# Shaping a minibinder against a Bacillaceae group-specific protein

The binder covers a surface of loops and neighbouring helices on its target, a group-specific protein from Bacillaceae. One loop presents a phenylalanine, another an arginine, and a glycine-rich stretch leads into a helix, with glutamates nearby.

Target sequence: MPSFYIASGFQNKALVQQLKAQLEAHGFEHTYDWTVNERATTADALRAIGEAELQGVKQADFLVVLLPGGNGTHVELGIALAEGKTVYLYEADEASFHEKLTTFYYIQNVHIIHGTFTDLVHKIIQN

Starting binder, 64 residues: QYYFGHPPKTDEEIFEYLKDVLLEYKKEHHPSDKEFYEFGEKLILEFYPDINLREIADYVSYYQ

The predicted pose of the binder on its target:
């Protein structure tokens, strides 16, 4: 059963939840859903979140990145790349994609996807 | 806080407001990373009081 993790910024929380629903409907397993995390201000609570996110990425067969995202999103990208995982890197608008780039987007296992949310889902479930 | 001539109502309006205020603060004040984070945290919490620190940090860092 293929498993996935979704890395994104807080502004994309609704889109993360929509992608989760679509992929689960197609038999994929979500390793960890950070969108349901509660407010955390103590070291113990933050550690639990960080450990769950780290293990969520490491256990996933592939990563989906929904841009834009900040430093935490890119840490998760880095973990997946270090483990040799397939990454689907999505930004709907190609012009916006070119406003903020990193060389890590162009590594061999990264599949850059533009277009509609439906296009993203189809790319993932087809292969 | 009333950028659109009315309070922002949708997440889209709120995120556009947050972006504009953060970028203006950065341009006007040239804050340290710490100052920028503290400003962003306070601003975001006014709209999303239940957000956790990981999500705040990710969002704010995108604009640093």
């Amino acid at each position: 059963m293929p498993s996935f993790y979704i890395a994104s910024g807080f502004q994309n929380k609704a889109l993360v939840q929509q992608l989760k629903a679509q992929l689960e409907a197609h038999g994929f397993e979500h390793t960890y859903d950070w969108t349901v995390n509660e407010r955390a201000t103590t070291a113990d609570a933050l550690r639990a979140i960080g450990e769950a996110e780290l293990q969520g990425v490491k256990q996933a067969d592939f990563l989906v990145v929904l841009l834009p995202g900040g430093n935490g999103t890119h840490v998760e990208l880095g973990i997946a790349l270090a483990e040799g995982k397939t990454v689907y890197l999505y930004e709907a608008d190609e012009a916006s994609f070119h406003e903020k780039l990193t060389t890590f987007y162009y590594i061999q296992n990264v599949h850059i996807i533009h277009g509609t949310f439906t296009d993203l889902v189809h790319k993932i479930i087809q292969n | 806080q009333y950028y659109f001539g009315h309070p922002p109502k949708t997440d889209e309006e709120i995120f556009e407001y947050l972006k504009d205020v953060l970028l203006e603060y950065k341009k006007e004040h040239h804050p340290s990373d710490k100052e920028f984070y503290e400003f962003g945290e306070k601003l975001i919490l006014e709209f999303y009081p239940d957000i956790n620190l990981r999500e705040i940090a990710d969002y704010v860092s995108y604009y640093q």

All structures here are modelled, so every effect on binding is a prediction rather than a measurement. Each variant is made from the running best, initially the starting binder, and compared with it. Target residues are labelled as such; all others belong to the binder.

## The arginine loop and helix 3

L45E replaces Leu45 of helix 2, which rests against target Arg39. Can this variant out-bind the running best?

Prediction: No, it falls far short. No reliable bound arrangement emerges. Although glutamate could pair with arginine, this position probably needs leucine's nonpolar packing.

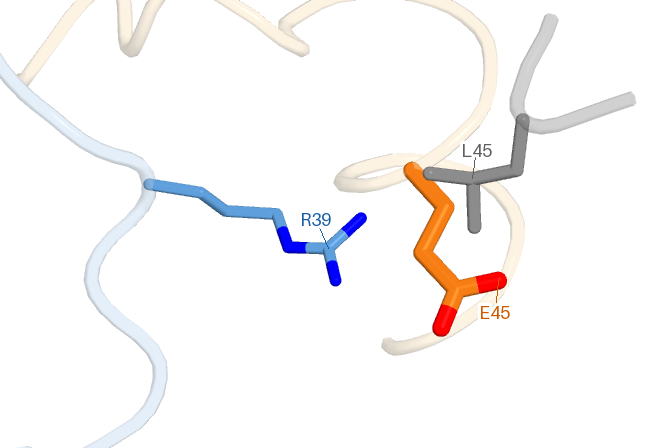
L45E beside target Arg39, with the old side chain gray, the new one orange and target residues blue. In every panel, a dashed line is a polar contact in that particular model; the description keeps to bonds found in a majority of the models.

D50E+A57S changes loop residue Asp50, which grazes target Arg39, and Ala57 of helix 3, which has no lasting target contact. Does the pair leave predicted affinity intact?

Prediction: No, affinity actually increases, and this variant becomes the running best. Glu50 forms a backbone-to-backbone hydrogen bond with target Arg39, while Ser57 and the Asp58 backbone both bond to target Asn71. Arg54 gains a bond to the target Ser8 backbone, and Asn52 leaves target Arg39. The added hydrogen bonds plausibly help, but neither replacement can be credited alone.

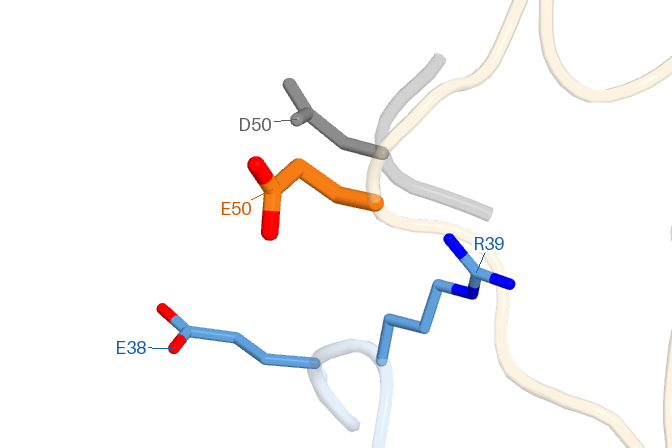
D50E beside target Glu38 and Arg39.

Y59S shrinks Tyr59 of helix 3, which lies against target Gln11. Is this variant a stronger binder?

Prediction: No, it is weaker. Ser59 touches target Phe10 and hydrogen-bonds to target Gln11, but Ser57 and Asp58 lose their bonds to target Asn71, and Arg54 its bond to target Ser8. The ring may help seat the whole helix.

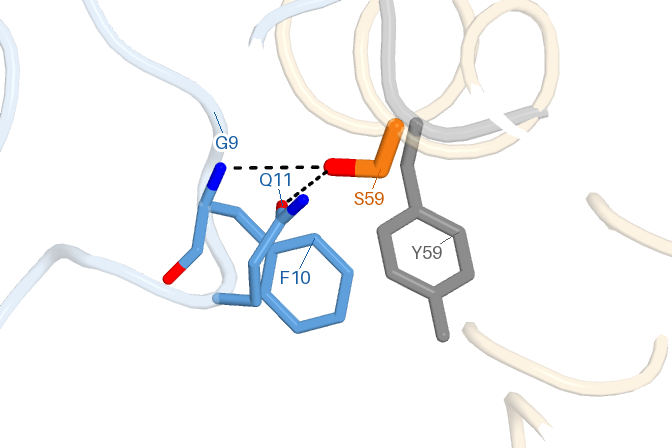
Y59S beside target Gly9, Phe10 and Gln11.

Y62L replaces Tyr62, which leans on target Pro68 and Lys100 and hydrogen-bonds to the latter through its own backbone. Does the binder bind better with Y62L?

Prediction: No, about the same, so Tyr62 stays. Leu62 covers target Pro68, Gly69 and Gly70, and Glu55 gains a salt bridge to target Lys13, while Ser57 and Asp58 lose their bonds to target Asn71. Gains and losses may cancel.

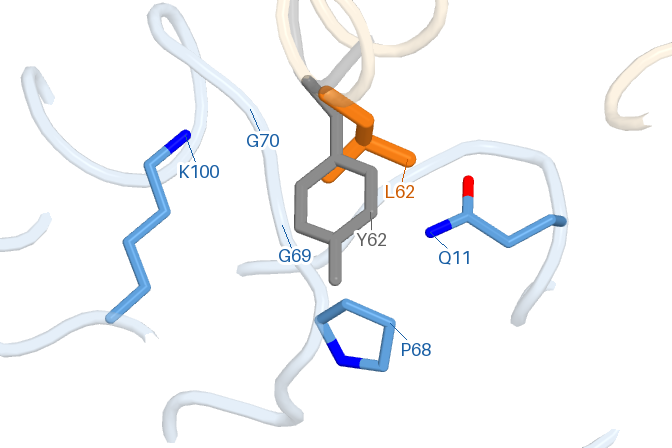
Y62L beside target Gln11, Pro68, Gly69, Gly70 and Lys100.

## The margins of the interface

D33Y replaces Asp33 of helix 2, which makes no consistent contact with the target. Does it leave the target bound more firmly?

Prediction: No, about as firmly, and it is not kept. Tyr33 finds no steady partner either, which probably explains the tie.

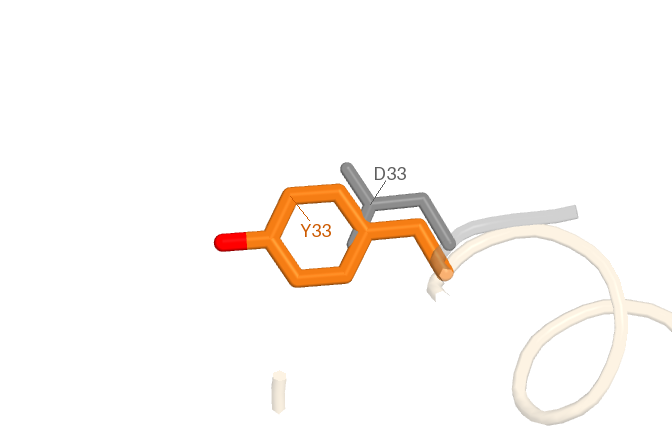
D33Y, with no target residue close enough to draw.

L18M+E46K changes Leu18 of helix 1 and Glu46 of helix 2, neither in steady contact with the target. Does this variant retain, exceed or fall short of the running best's binding?

Prediction: It retains it, and is not carried forward. Neither new side chain engages the target, so even a charge reversal seems tolerated here.

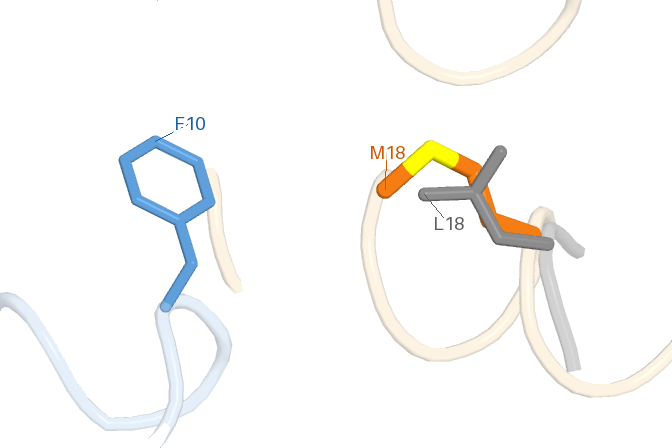
L18M with target Phe10.

## The helical face and its connecting loop

Y59F removes the hydroxyl from Tyr59, which lies against target Gln11. Can this variant out-bind the running best?

Prediction: No, it ties, and Tyr59 stays. Phe59 keeps the same contact. Together with the serine result, this suggests that the ring matters and the hydroxyl is dispensable.

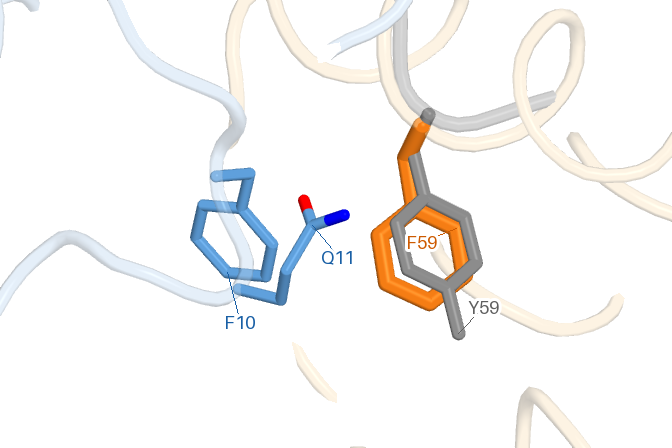
Y59F beside target Phe10 and Gln11.

R54I replaces Arg54 of helix 3, which forms a salt bridge with target Glu76, presses on target Glu53 and Gly72, and hydrogen-bonds to the target backbone at Ser8 and Gly72. Does it leave predicted affinity intact?

Prediction: No, affinity drops sharply. The binder cannot be placed with confidence. Short, nonpolar isoleucine presumably lacks the reach and positive charge that suit this acidic site.

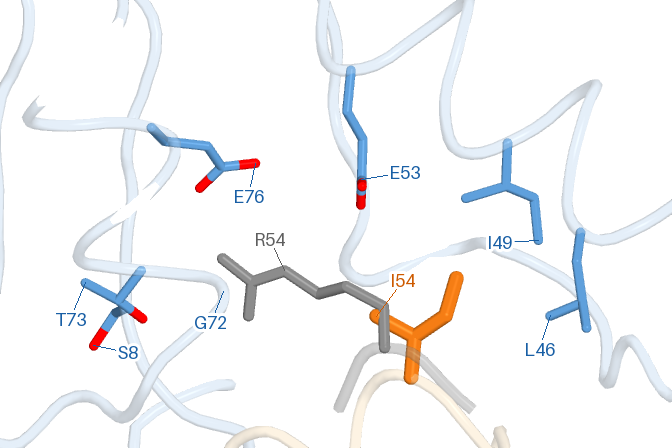
R54I among target residues including Ser8, Glu53, Gly72 and Glu76.

E41Y replaces Glu41 of helix 2, which only brushes target Arg39. Is this variant a stronger binder?

Prediction: No, it binds about as well, and is set aside. Tyr41 is just as peripheral. Pro49 and Asn52 pick up contacts around target Arg39, perhaps offsetting the loss of Leu45's packing there and of Arg54's bonds to the target backbone.

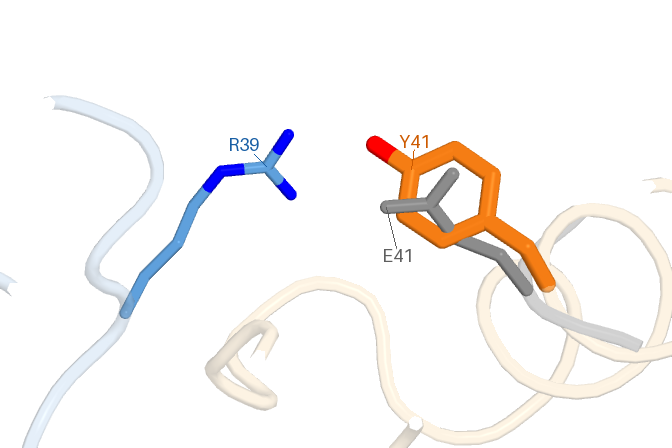
E41Y beside target Arg39.

I51D+Y62Q changes loop residue Ile51, which sits against target Phe10, and Tyr62, which contacts target Pro68 and Lys100. Does the binder bind better with this pair?

Prediction: No, much worse. Asp51 still meets target Phe10 and adds a salt bridge to target Lys13. Gln62 bonds to target Gln11 and Lys100 and covers target Pro68 through Gly70. Contacts elsewhere shift as they do with E41Y, so those shifts hardly explain the drop. Placing a charge against an aromatic ring may be costly, but neither replacement is tested alone.

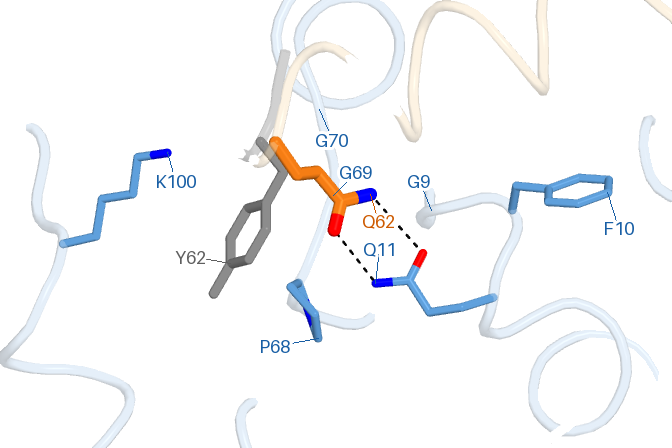
Y62Q among target residues including Gln11, Pro68, Gly69, Gly70 and Lys100.

R54T shortens Arg54, the partner of target Glu76 and of the target backbone at Ser8 and Gly72. Does it leave the target bound more firmly?

Prediction: No, far less firmly. Thr54 merely skims target Leu46. Leu45 and Glu50 lose target Arg39, and Leu53 loses target Leu46, although Pro49 and Asn52 gain contacts. With both polar and nonpolar substitutes faring badly, arginine's length and charge are likely what count.

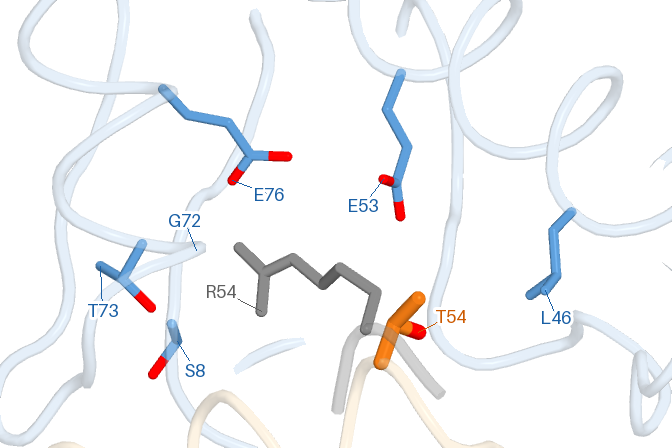
R54T among target residues including Ser8, Leu46, Gly72 and Glu76.

## The glycine-rich stretch and the phenylalanine patch

L45Y+D58G changes Leu45, which rests on target Arg39, and Asp58, which hydrogen-bonds to the target backbone at Gly70, Gly72 and Thr73, to the target Thr73 side chain and, through its own backbone, to target Asn71. Does this variant retain, exceed or fall short of the running best's binding?

Prediction: It falls far short. No trustworthy complex results. A carboxylate suits the exposed backbone NH groups at the start of a helix, and glycine offers no substitute, though the bulkier Tyr45 could also contribute.

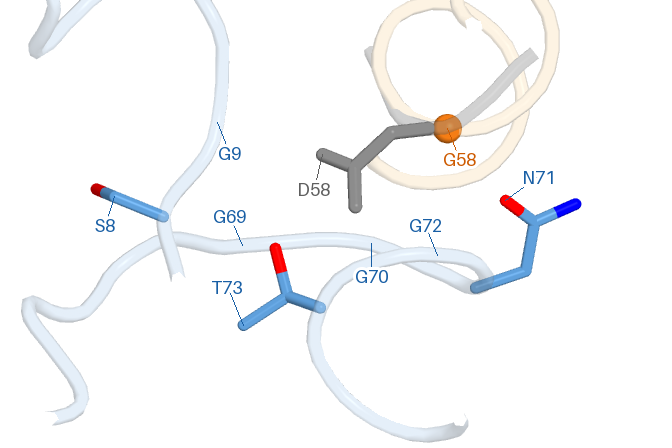
D58G, laid onto the earlier design's pose, near target Ser8, Gly9 and Gly69 through Thr73.

F15S+S57N changes Phe15 of helix 1, which lies against target Phe10 and Gln11, and Ser57, which bonds to target Asn71. Can this variant out-bind the running best?

Prediction: No, it trails by a wide margin. Ser15 scarcely reaches target Gln11. Asn57 keeps the bond to target Asn71, but Asp58 loses its own. Lost aromatic packing is a likely cause, although the two effects cannot be separated.

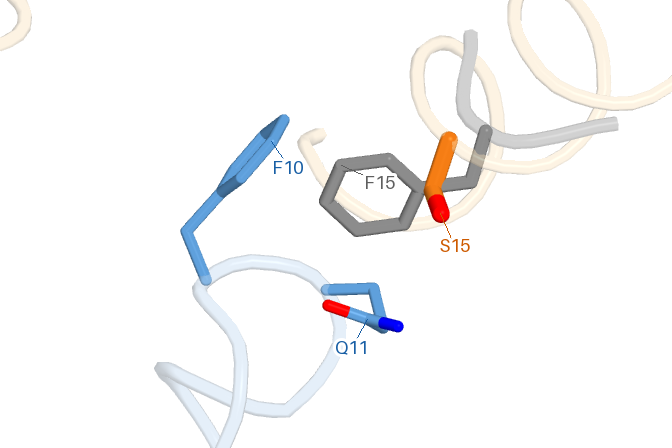
F15S beside target Phe10 and Gln11.

D58H+Y62L changes Asp58, bonded to the target's glycine-rich stretch, and Tyr62, next to target Pro68 and Lys100. Does the pair leave predicted affinity intact?

Prediction: No, affinity drops steeply. The binder's position becomes uncertain. Since Y62L alone is about neutral, suspicion falls on His58, which is larger than aspartate and lacks its negative charge.

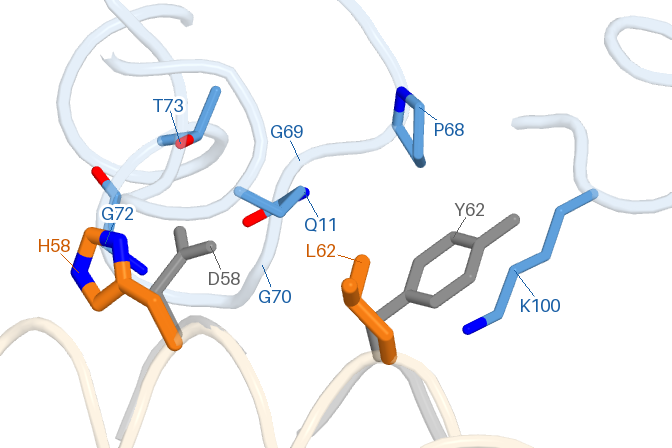
D58H+Y62L among target residues including Pro68, Gly70, Gly72, Thr73 and Lys100.

I51Y+D58A changes Ile51, on target Phe10, and Asp58, bonded to target Gly70 through Thr73. Is this variant a stronger binder?

Prediction: No, it is much weaker. There is no dependable model of its contacts. Alanine cannot make aspartate's side-chain hydrogen bonds, which fits the other results at position 58, but crowding by Tyr51 remains possible.

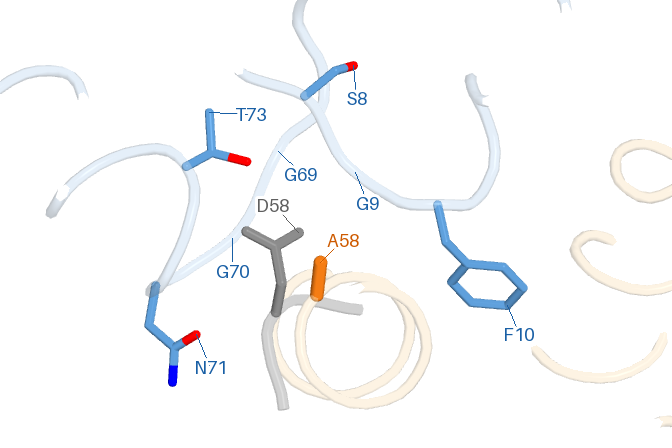
D58A, laid onto the earlier design's pose, near target residues including Gly70, Asn71 and Thr73.

## Around the binder loop before helix 3

I51L swaps Ile51, which sits against target Phe10, for its isomer. Does the binder bind better with I51L?

Prediction: Yes, much better, and this variant becomes the running best. Leu51 stays on target Phe10, and its backbone now hydrogen-bonds to target Arg39. Asn52 meets target Ile49, and Glu55 trades an unfavourable closeness to target Glu53 for a salt bridge with target Lys13, though Arg54 loses its bond to target Ser8. Moving the side-chain branch away from the backbone may let the loop settle while preserving nonpolar packing.

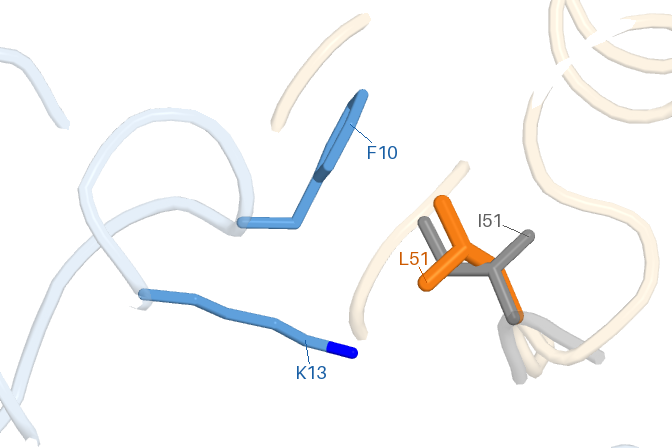
I51L beside target Phe10 and Lys13.

F15W+N52Q enlarges Phe15, on target Phe10 and Gln11, and Asn52, on target Ile49. Does the pair leave the target bound more firmly?

Prediction: No, far less firmly. No convincing bound arrangement appears. Either larger side chain might overfill its site, and which one is responsible is unresolved.

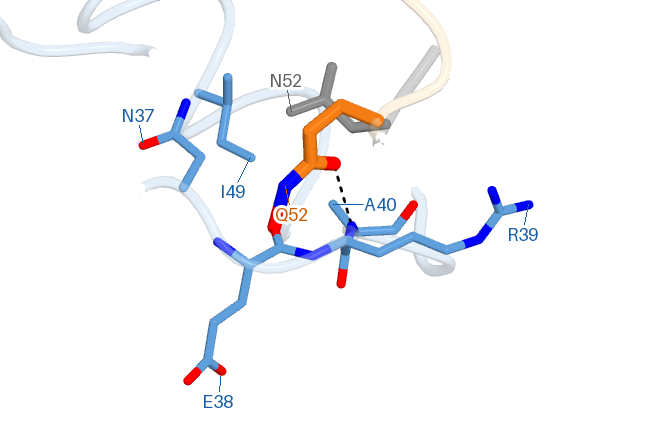
N52Q beside target Asn37 through Ala40 and Ile49.

P49E replaces Pro49, which lightly contacts target Arg39. Does this variant retain, exceed or fall short of the running best's binding?

Prediction: It falls far short. The binder has no well-defined placement. So slight a contact does not explain the loss; proline's rigidity may instead hold the loop in shape.

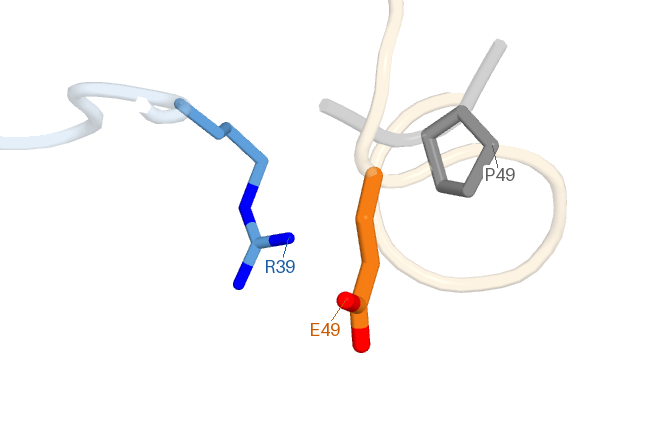
P49E beside target Arg39.

E50F replaces Glu50, whose backbone bonds to that of target Arg39. Can this variant out-bind the running best?

Prediction: No, it falls far behind. Phe50 keeps the backbone bond and Asn52 gains contact with target Arg39, but Ile44 leaves target Phe10 and Glu55 loses its salt bridge to target Lys13. A bulky nonpolar ring may shift the loop and its neighbours.

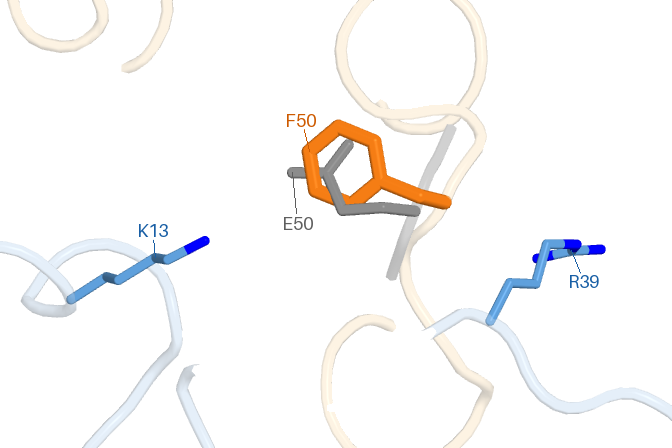
E50F beside target Lys13 and Arg39.

## The whole interface

The overall best carries D50E+I51L+A57S and is predicted to bind far better than the starting binder, with a confidently modelled interface.

Final binder: QYYFGHPPKTDEEIFEYLKDVLLEYKKEHHPSDKEFYEFGEKLILEFYPELNLREISDYVSYYQ

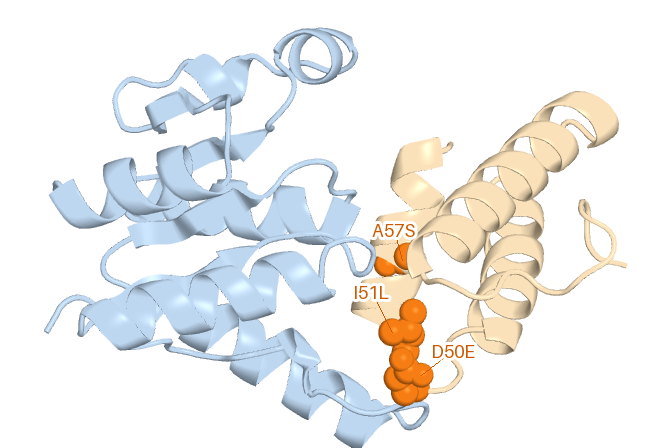
The final complex, with the target pale blue, the binder pale orange and the side chains that differ from the start as orange spheres.

The predictions favor charged anchors on helix 3: a long, positive Arg54 reaching target Glu76, and a compact, negative Asp58 facing target Gly70 through Thr73, although the evidence for Asp58 comes from paired replacements. Small, polar Ser57 and Ser61 add hydrogen bonds to target Asn71, and Glu55 pairs with target Lys13.

Around target Phe10, they favor nonpolar packing from Phe15, Ile44, Tyr48 and especially Leu51, with an aromatic ring at 59. Along target Arg39, they favor nonpolar Leu45 and a loop that keeps Pro49 and Glu50 and bonds through its backbone. Positions 18, 33, 41 and 46 tolerate the replacements tried, and 62 accepts leucine. They argue against shortening Arg54, giving up the Asp58 carboxylate, shrinking the rings near target Phe10, putting glutamate at 45 or 49, or placing phenylalanine at 50.